Mutating a minibinder against a Spirochaetota HTH crp-type domain-containing protein

Target: MIGDFQKSIVIESAETKILNYLKWVSIKHGQIKSGVFMIPRRHTQEEIADFLSLSRETVTKTMHHLKETGILTSISKDHYFADKELFEQKLSTIGGLVGLYGTDE

Starting binder: SPRRRVELGYQIAATQIAIRRLLARIGSKEFEREFRDLDDRAPGMPQEEALRRYRELLARVQAAAQ

Structure prediction before any mutation:
Amino acid sequence: MIGDFQKSIVIESAETKILNYLKWVSIKHGQIKSGVFMIPRRHTQEEIADFLSLSRETVTKTMHHLKETGILTSISKDHYFADKELFEQKLSTIGGLVGLYGTDE
Amino acid sequence: SPRRRVELGYQIAATQIAIRRLLARIGSKEFEREFRDLDDRAPGMPQEEALRRYRELLARVQAAAQ
Repeated sequence: MIGDFQKSIVIESAETKILNYLKWVSIKHGQIKSGVFMIPRRHTQEEIADFLSLSRETVTKTMHHLKETGILTSISKDHYFADKELFEQKLSTIGGLVGLYGTDE
Repeated sequence: SPRRRVELGYQIAATQIAIRRLLARIGSKEFEREFRDLDDRAPGMPQEEALRRYRELLARVQAAAQ
């Protein structure tokens, strides 16, 4: 499971890496409310960059791009807010890691 | 309070999604500019004021979409 996550990060673009990171956090700690994913900010931009082997600048630029496309509607001090439909649609186009959710058992 | 801050953030996000979807359908460049300008200013205002402004914009876009 960890190996699959790391493998995905190594071969993926910065946008794909960040989308998979946001997906991972949303599964573990996120809440869904009326079409909005509420994804708590558990890590600083620098920590995310370190996890994903990206520069801080790349993480910041990529988050801004996700906001421009409407996948992220806003980024607050405490949360990322995502349009559930656009987020899931985008994730389906980049492919997901098998077992990233664990199980919805 | 932290709970109030999260709830306002959610309501702002839900309103932004609604606006964006209507704007994608009607294609008004004037409303798109207003939305973008509000997006630029909203982080610097109290959440209550931001929510009010987004709701006012949504109402205007809804009226234009009808």

Nothing here was measured in a lab; both the structures and the effects of the mutations were computed.

The first mutant changed Tyr10 to Phe in the binder's first helix. The tyrosine lay against the target's Lys33, Val36 and Met38 and hydrogen bonded to Ser34. The sequence containing Phe10 was predicted to bind more tightly and became the parent, the design to beat. The ring lost the hydrogen bond but kept its packing and added target Gln31, so this largely greasy patch probably suited a ring without a hydroxyl.

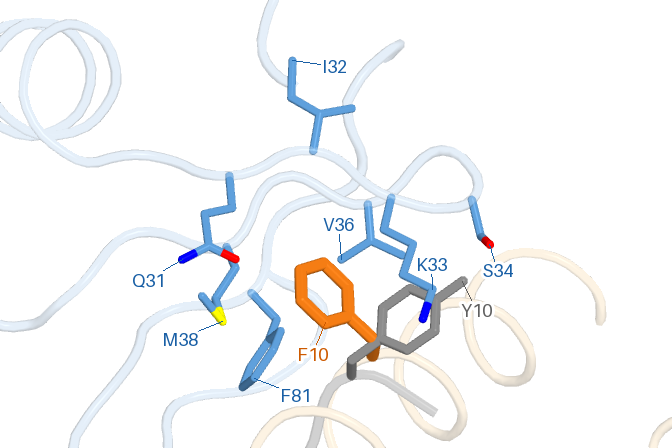
Tyr10 to Phe near target Lys33, Ser34, Val36 and Met38, with the old side chain gray, the new one orange and target residues blue. The close-ups each come from a single predicted structure, whose polar contacts are dashed; the discussion ignores those that don't recur across predictions.

Next came Ala13 to Val, Ile17 to Pro and Arg21 to Tyr, along the same helix. On the target, Ala13 touched Val36 and Phe81, Ile17 touched Thr73 and Asp83, and Arg21 formed salt bridges with Asp83 and Glu85. The combination was computed to be highly unfavorable for binding, with no reliable placement on the target. Proline disrupts helices and tyrosine lacks arginine's charge, but no single mutation could be blamed.

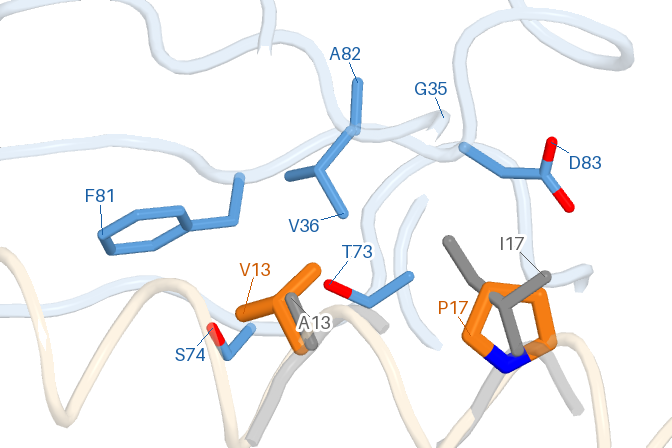
Ala13 to Val and Ile17 to Pro, overlaid on the parent's pose near target Val36, Thr73, Phe81 and Asp83.

Glu7 to Ile replaced a first-helix residue that paired with the target's Lys33. Put simply, it made the modelled binder stick less tightly. Ile7 found no lasting contact, so the lost salt bridge was the likely cost.

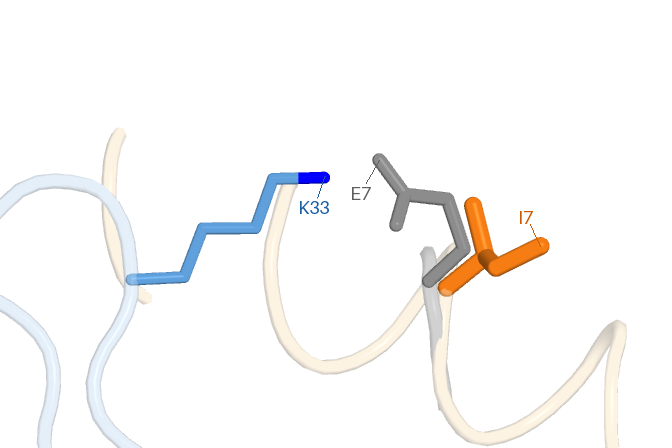
Glu7 to Ile beside target Lys33.

Phe10 to Leu was combined with Arg21 to Tyr, altering the ring on the target's Val36 and Met38 patch and the charge facing its Asp83 and Glu85. This mutant was expected to bind much less tightly than the parent. It had no dependable docked structure, and the smaller side chain, the missing charge or both may have been responsible.

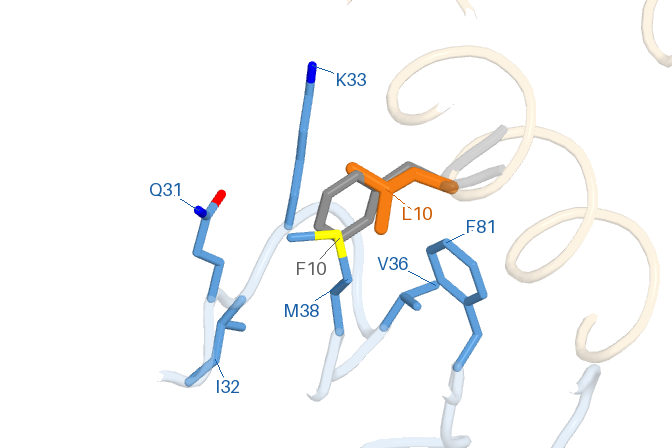
Phe10 to Leu, overlaid on the parent's pose near target Gln31, Lys33, Val36, Met38 and Phe81.

Val6 to Ala and Ile17 to Arg changed first-helix residues that rested on target Met38 and on target Thr73 and Asp83, respectively. The sequence containing both was predicted to bind far more loosely, and its position was uncertain. Arginine might in principle have paired with Asp83, but the mutant gave up two hydrophobic contacts at once.

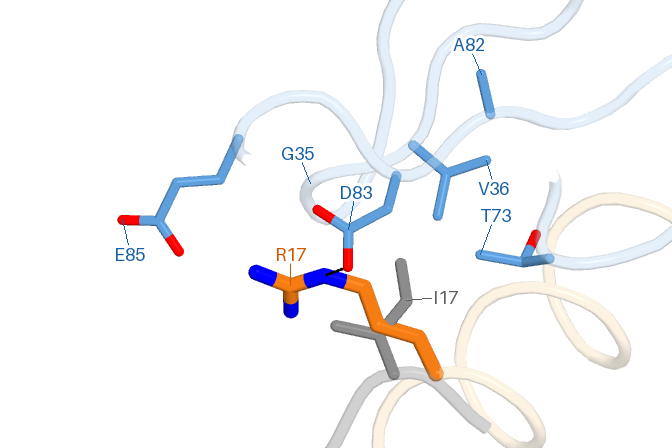
Ile17 to Arg near target Thr73, Asp83 and Glu85.

Another mutant carried Glu7 to Asp, Ala14 to Phe and Arg21 to His. Glu7 and Arg21 supplied the salt bridges, while Ala14, between them on the helix, only grazed the target's Ser34 and Val36. The set was strongly unfavorable for predicted binding and gave no trustworthy complex. A shorter acid, a bulky ring in a small space and a mostly uncharged histidine were all plausible causes.

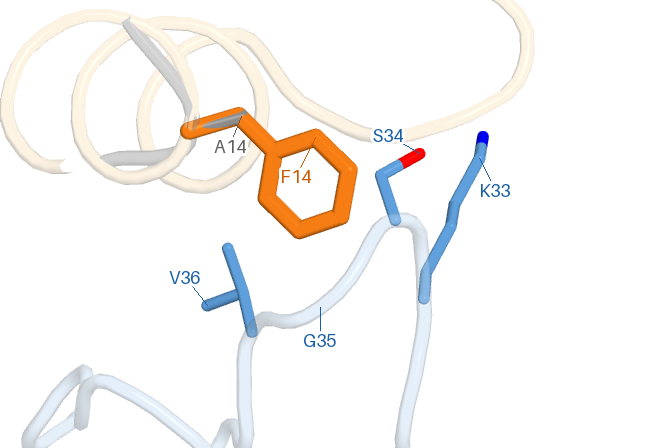
Ala14 to Phe, overlaid on the parent's pose near target Ser34 and Val36.

Arg20 to Lys swapped one positive residue for another where the first helix lay over the target's Gly70. In the prediction, this made the binder stick less tightly. Lys20 still touched Gly70, and binder Gln16 even gained a hydrogen bond to target Thr73, so the contacts did not explain the drop. Charge alone was apparently not enough.

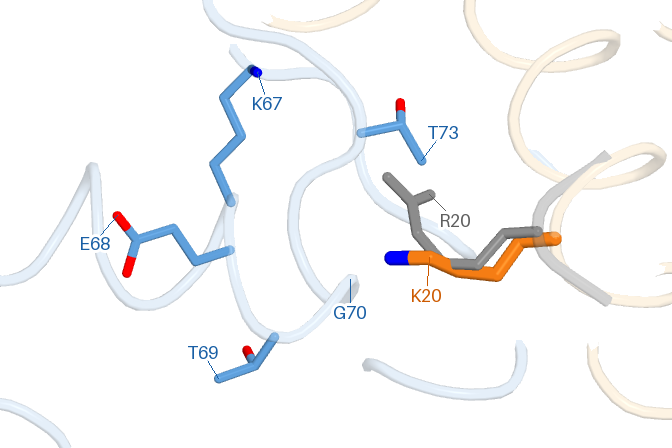
Arg20 to Lys near target Lys67, Glu68 and Gly70.

Ala13 to His, Arg20 to Phe and Arg21 to His put rings at positions facing, in turn, the target's Val36 and Phe81, its Gly70, and its Asp83 and Glu85. The mutant was expected to bind far less well than the parent and could not be docked with any certainty. Crowding at position 13 or the loss of both arginines could have done it.

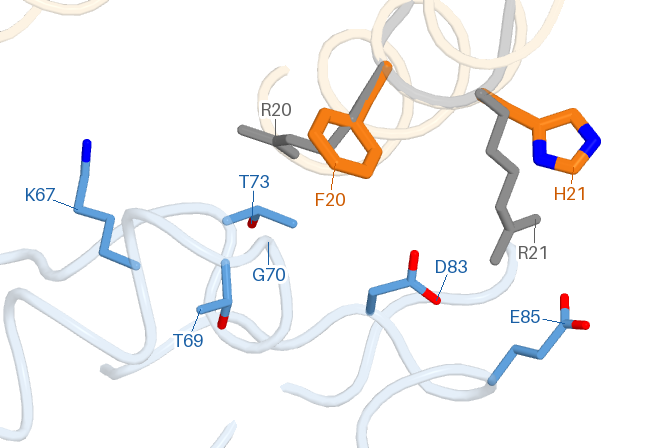
Arg20 to Phe and Arg21 to His, overlaid on the parent's pose near target Gly70, Asp83 and Glu85.

Ala13 to Met and Arg21 to Lys revisited the contact with target Val36 and Phe81 and the salt bridges to target Asp83 and Glu85. This sequence bound much more loosely in the calculation, with no clear binding position. Lysine preserved the charge, so perhaps methionine was too large or the acids needed arginine's broader hydrogen-bonding group.

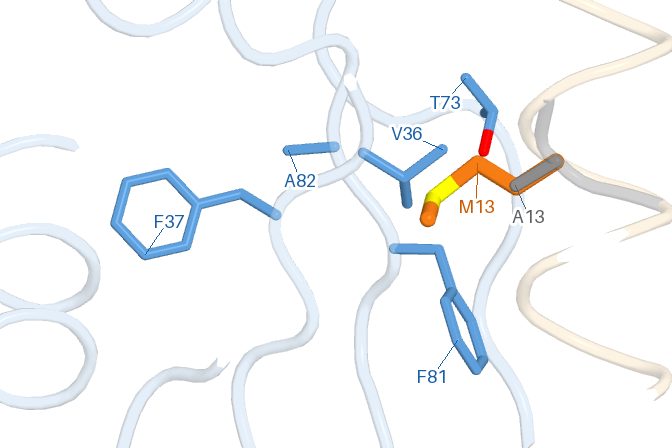
Ala13 to Met, overlaid on the parent's pose near target Val36, Thr73 and Phe81.

Ile17 to His, on its own, replaced the side chain lying on the target's Thr73 and Asp83. It was predicted to be very unfavorable for binding, leaving no credible complex. Since nothing else changed, the result suggested that this spot depended on isoleucine's branched, nonpolar shape.

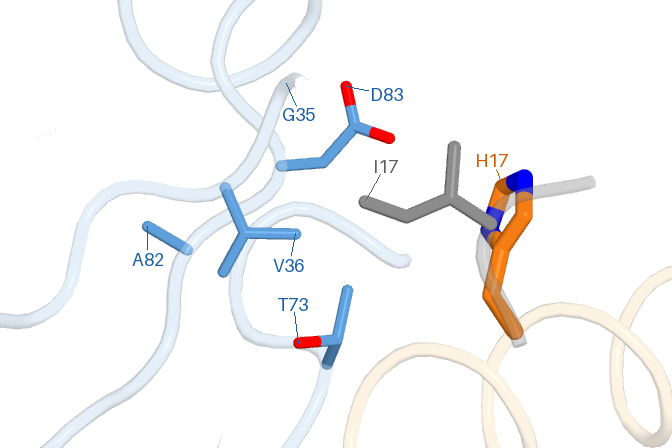
Ile17 to His near target Val36, Thr73 and Asp83.

Pro2 to Arg came with Ala13 to Ser. Pro2, at the start of the first helix, had no regular target contact, while Ala13 sat on target Val36 and Phe81. Together they made the modelled binder stick more tightly, and this became the parent. Ser13 kept alanine's contacts and added a hydrogen bond to target Thr73, Arg2 brushed target His79, and binder Phe10 now reached target Phe81. A small hydroxyl that fitted the space was an appealing explanation, though neither mutation was tested alone.

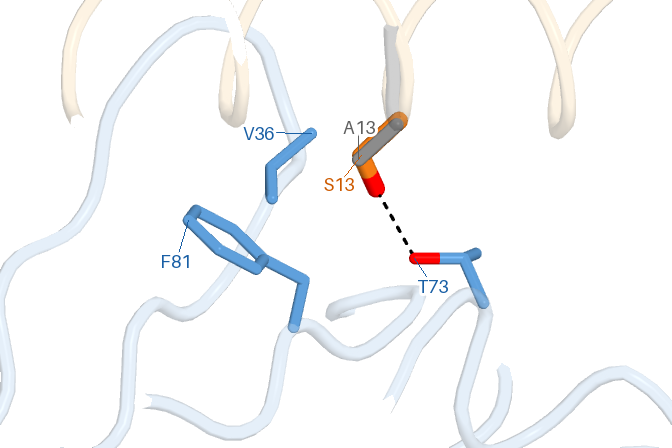
Ala13 to Ser near target Val36, Thr73 and Phe81.

Val6 to Leu, Phe10 to Leu and Ile17 to Leu changed the residues touching, respectively, target Met38, the patch around Val36 and Phe81, and Thr73 and Asp83. The mutant was expected to bind much more weakly than the parent, and no reliable arrangement emerged. All three positions stayed hydrophobic, so shape probably mattered at one or more of them.

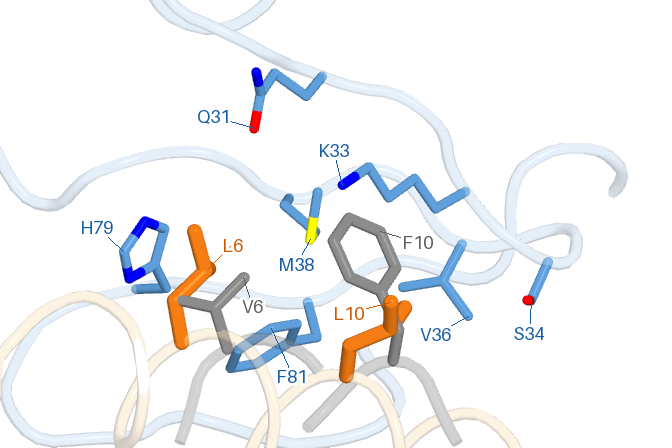
Phe10 to Leu and Val6 to Leu near target Val36, Met38, His79 and Phe81.

Ser28 to Asp added a charge in a binder loop that made no consistent contact with the target. The sequence containing it was predicted to bind more loosely. Asp28 also stayed clear of the target, while binder Phe10 lost target Gln31 and binder Gln16 settled onto target Thr73. These shifts gave no clear explanation, and the effect may have been indirect.

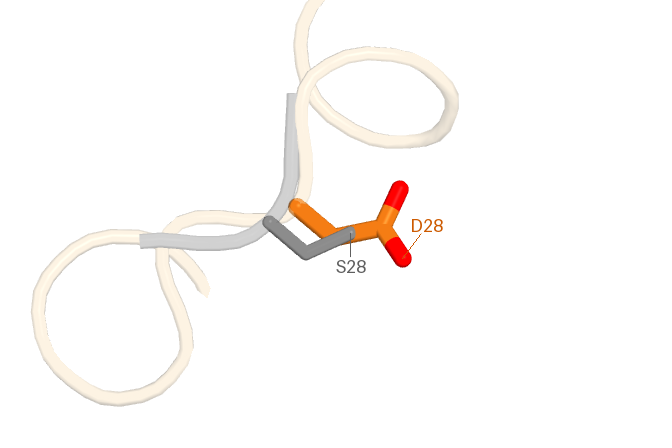
Ser28 to Asp, with no target residue close enough to draw.

Gln16 to Asn shortened a first-helix side chain that only skimmed the target's Thr73. It was roughly neutral for predicted binding and was not kept. Asn16 sat more closely on Thr73, and binder Arg2 and Val6 picked up target Asp78 and His79. However, binder Phe10 lost target Gln31 and Phe81, and binder Arg5 came near the like-charged target Lys77, so gains and losses may have cancelled.

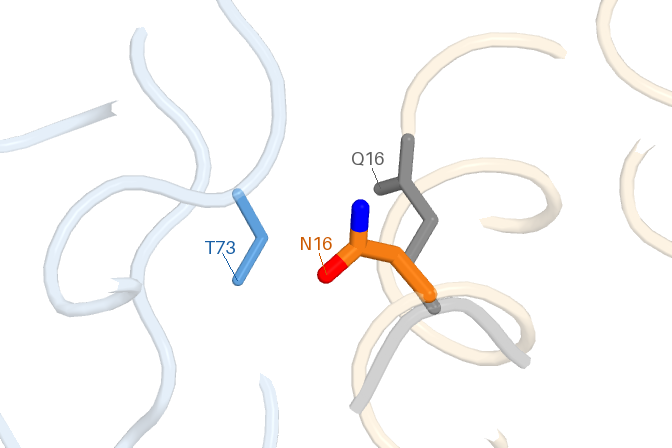
Gln16 to Asn beside target Thr73.

Gln16 to Asn then returned alongside Val6 to Thr and Phe31 to Leu. Gln16 had skimmed target Thr73, Val6 had leaned on target Met38, and Phe31, in the binder's second helix, had no stable target contact. The three made the binder stick more tightly in the model, and all were carried forward. Thr6 lay against target His79, Asn16 lay against Thr73, and Leu31 remained off the interface. Binder Asp39 gained a salt bridge to target Lys67, Phe10 traded target Gln31 for Ser34, and Arg5 again neared target Lys77. Since Asn16 alone had been neutral, the gain probably involved Thr6, a polar match for histidine, or an indirect effect of Leu31.

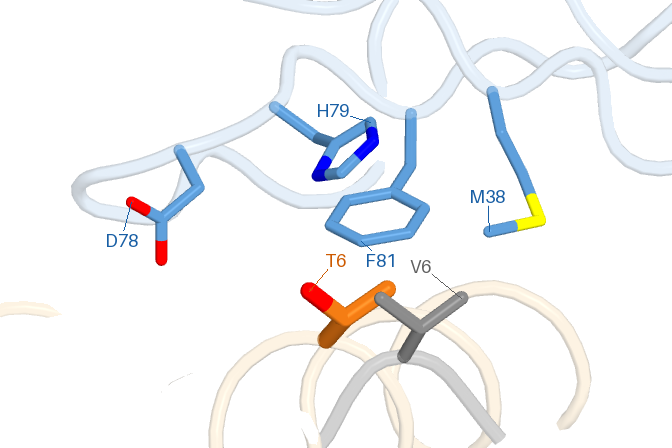
Val6 to Thr near target Met38 and His79.

Glu7 to Pro and Ser13 to Val altered the salt bridge to target Lys33 and the serine that touched target Val36 and Phe81 and hydrogen bonded to Thr73. This mutant was expected to bind far less tightly than the parent and had no convincing docked position. Neither new side chain could make those polar interactions, and proline may also have distorted the helix.

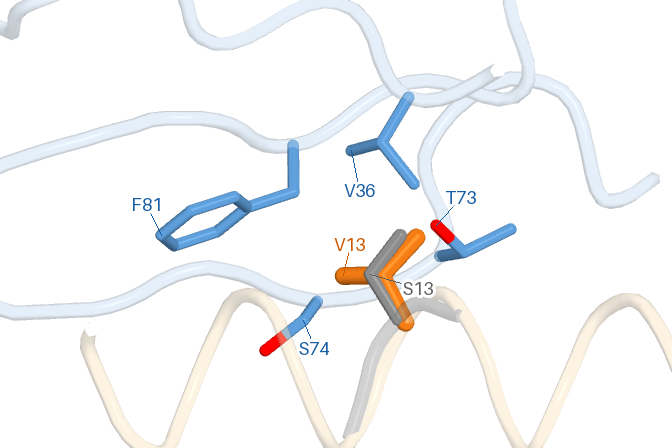
Ser13 to Val, overlaid on the parent's pose near target Val36, Thr73 and Phe81.

Arg5 to Asp reversed a charge early in the first helix, where arginine formed a salt bridge with the target's Asp78 but also lay against its positive Lys77. The sequence containing Asp5 was predicted to bind more tightly and became the parent. Asp5 hydrogen bonded to target Ser76 and the backbone of Lys77 and Asp78, and the backbone of binder Gly9 gained a hydrogen bond to target Ser74. Those bonds, plus relief of the repulsion with Lys77, apparently outweighed losing the salt bridge and placing an acid near Asp78.

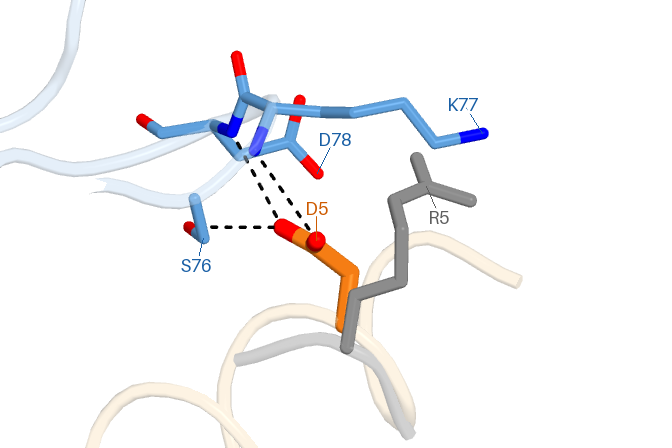
Arg5 to Asp near target Ser76, Lys77 and Asp78.

The best design overall carried Pro2 to Arg, Arg5 to Asp, Val6 to Thr, Tyr10 to Phe, Ala13 to Ser, Gln16 to Asn and Phe31 to Leu. Its interface was modelled with confidence, and its predicted binding was far better than the starting binder's.

Final binder: SRRRDTELGFQISATNIAIRRLLARIGSKELEREFRDLDDRAPGMPQEEALRRYRELLARVQAAAQ

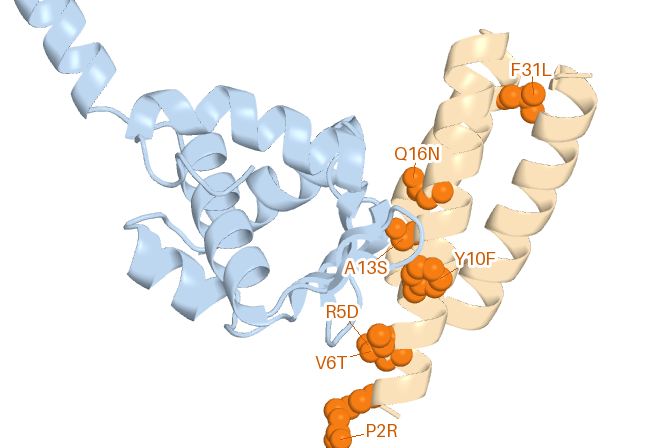
The whole final complex, with the target pale blue, the binder pale orange and side chains that differ from the start as orange spheres.

For this target, the predictions favored an interface carried by one face of the binder's first helix. In the middle, they favored Phe10 on the target's Val36 and Phe81, a small residue such as Ser13 within reach of Thr73, and the branched, nonpolar Ile17 on Thr73 and Asp83. Toward the helix's start, they favored Asp5 bonding to the target's Ser76 to Asp78 loop and Glu7 pairing with Lys33, while the best design also had Thr6 hydrogen bonding to His79. At the other end, they favored Arg20, which ended up bonding to the backbone of target Lys67 and Glu68, and Arg21 facing Asp83 and Glu85.

The single mutations argued against Ile7, His17, Lys20 and Asp28. Prolines within the helix, residues larger than serine at 13, leucine at 10 and any replacement of Arg21 also looked best avoided, although those appeared only in combinations and their individual costs remained unknown.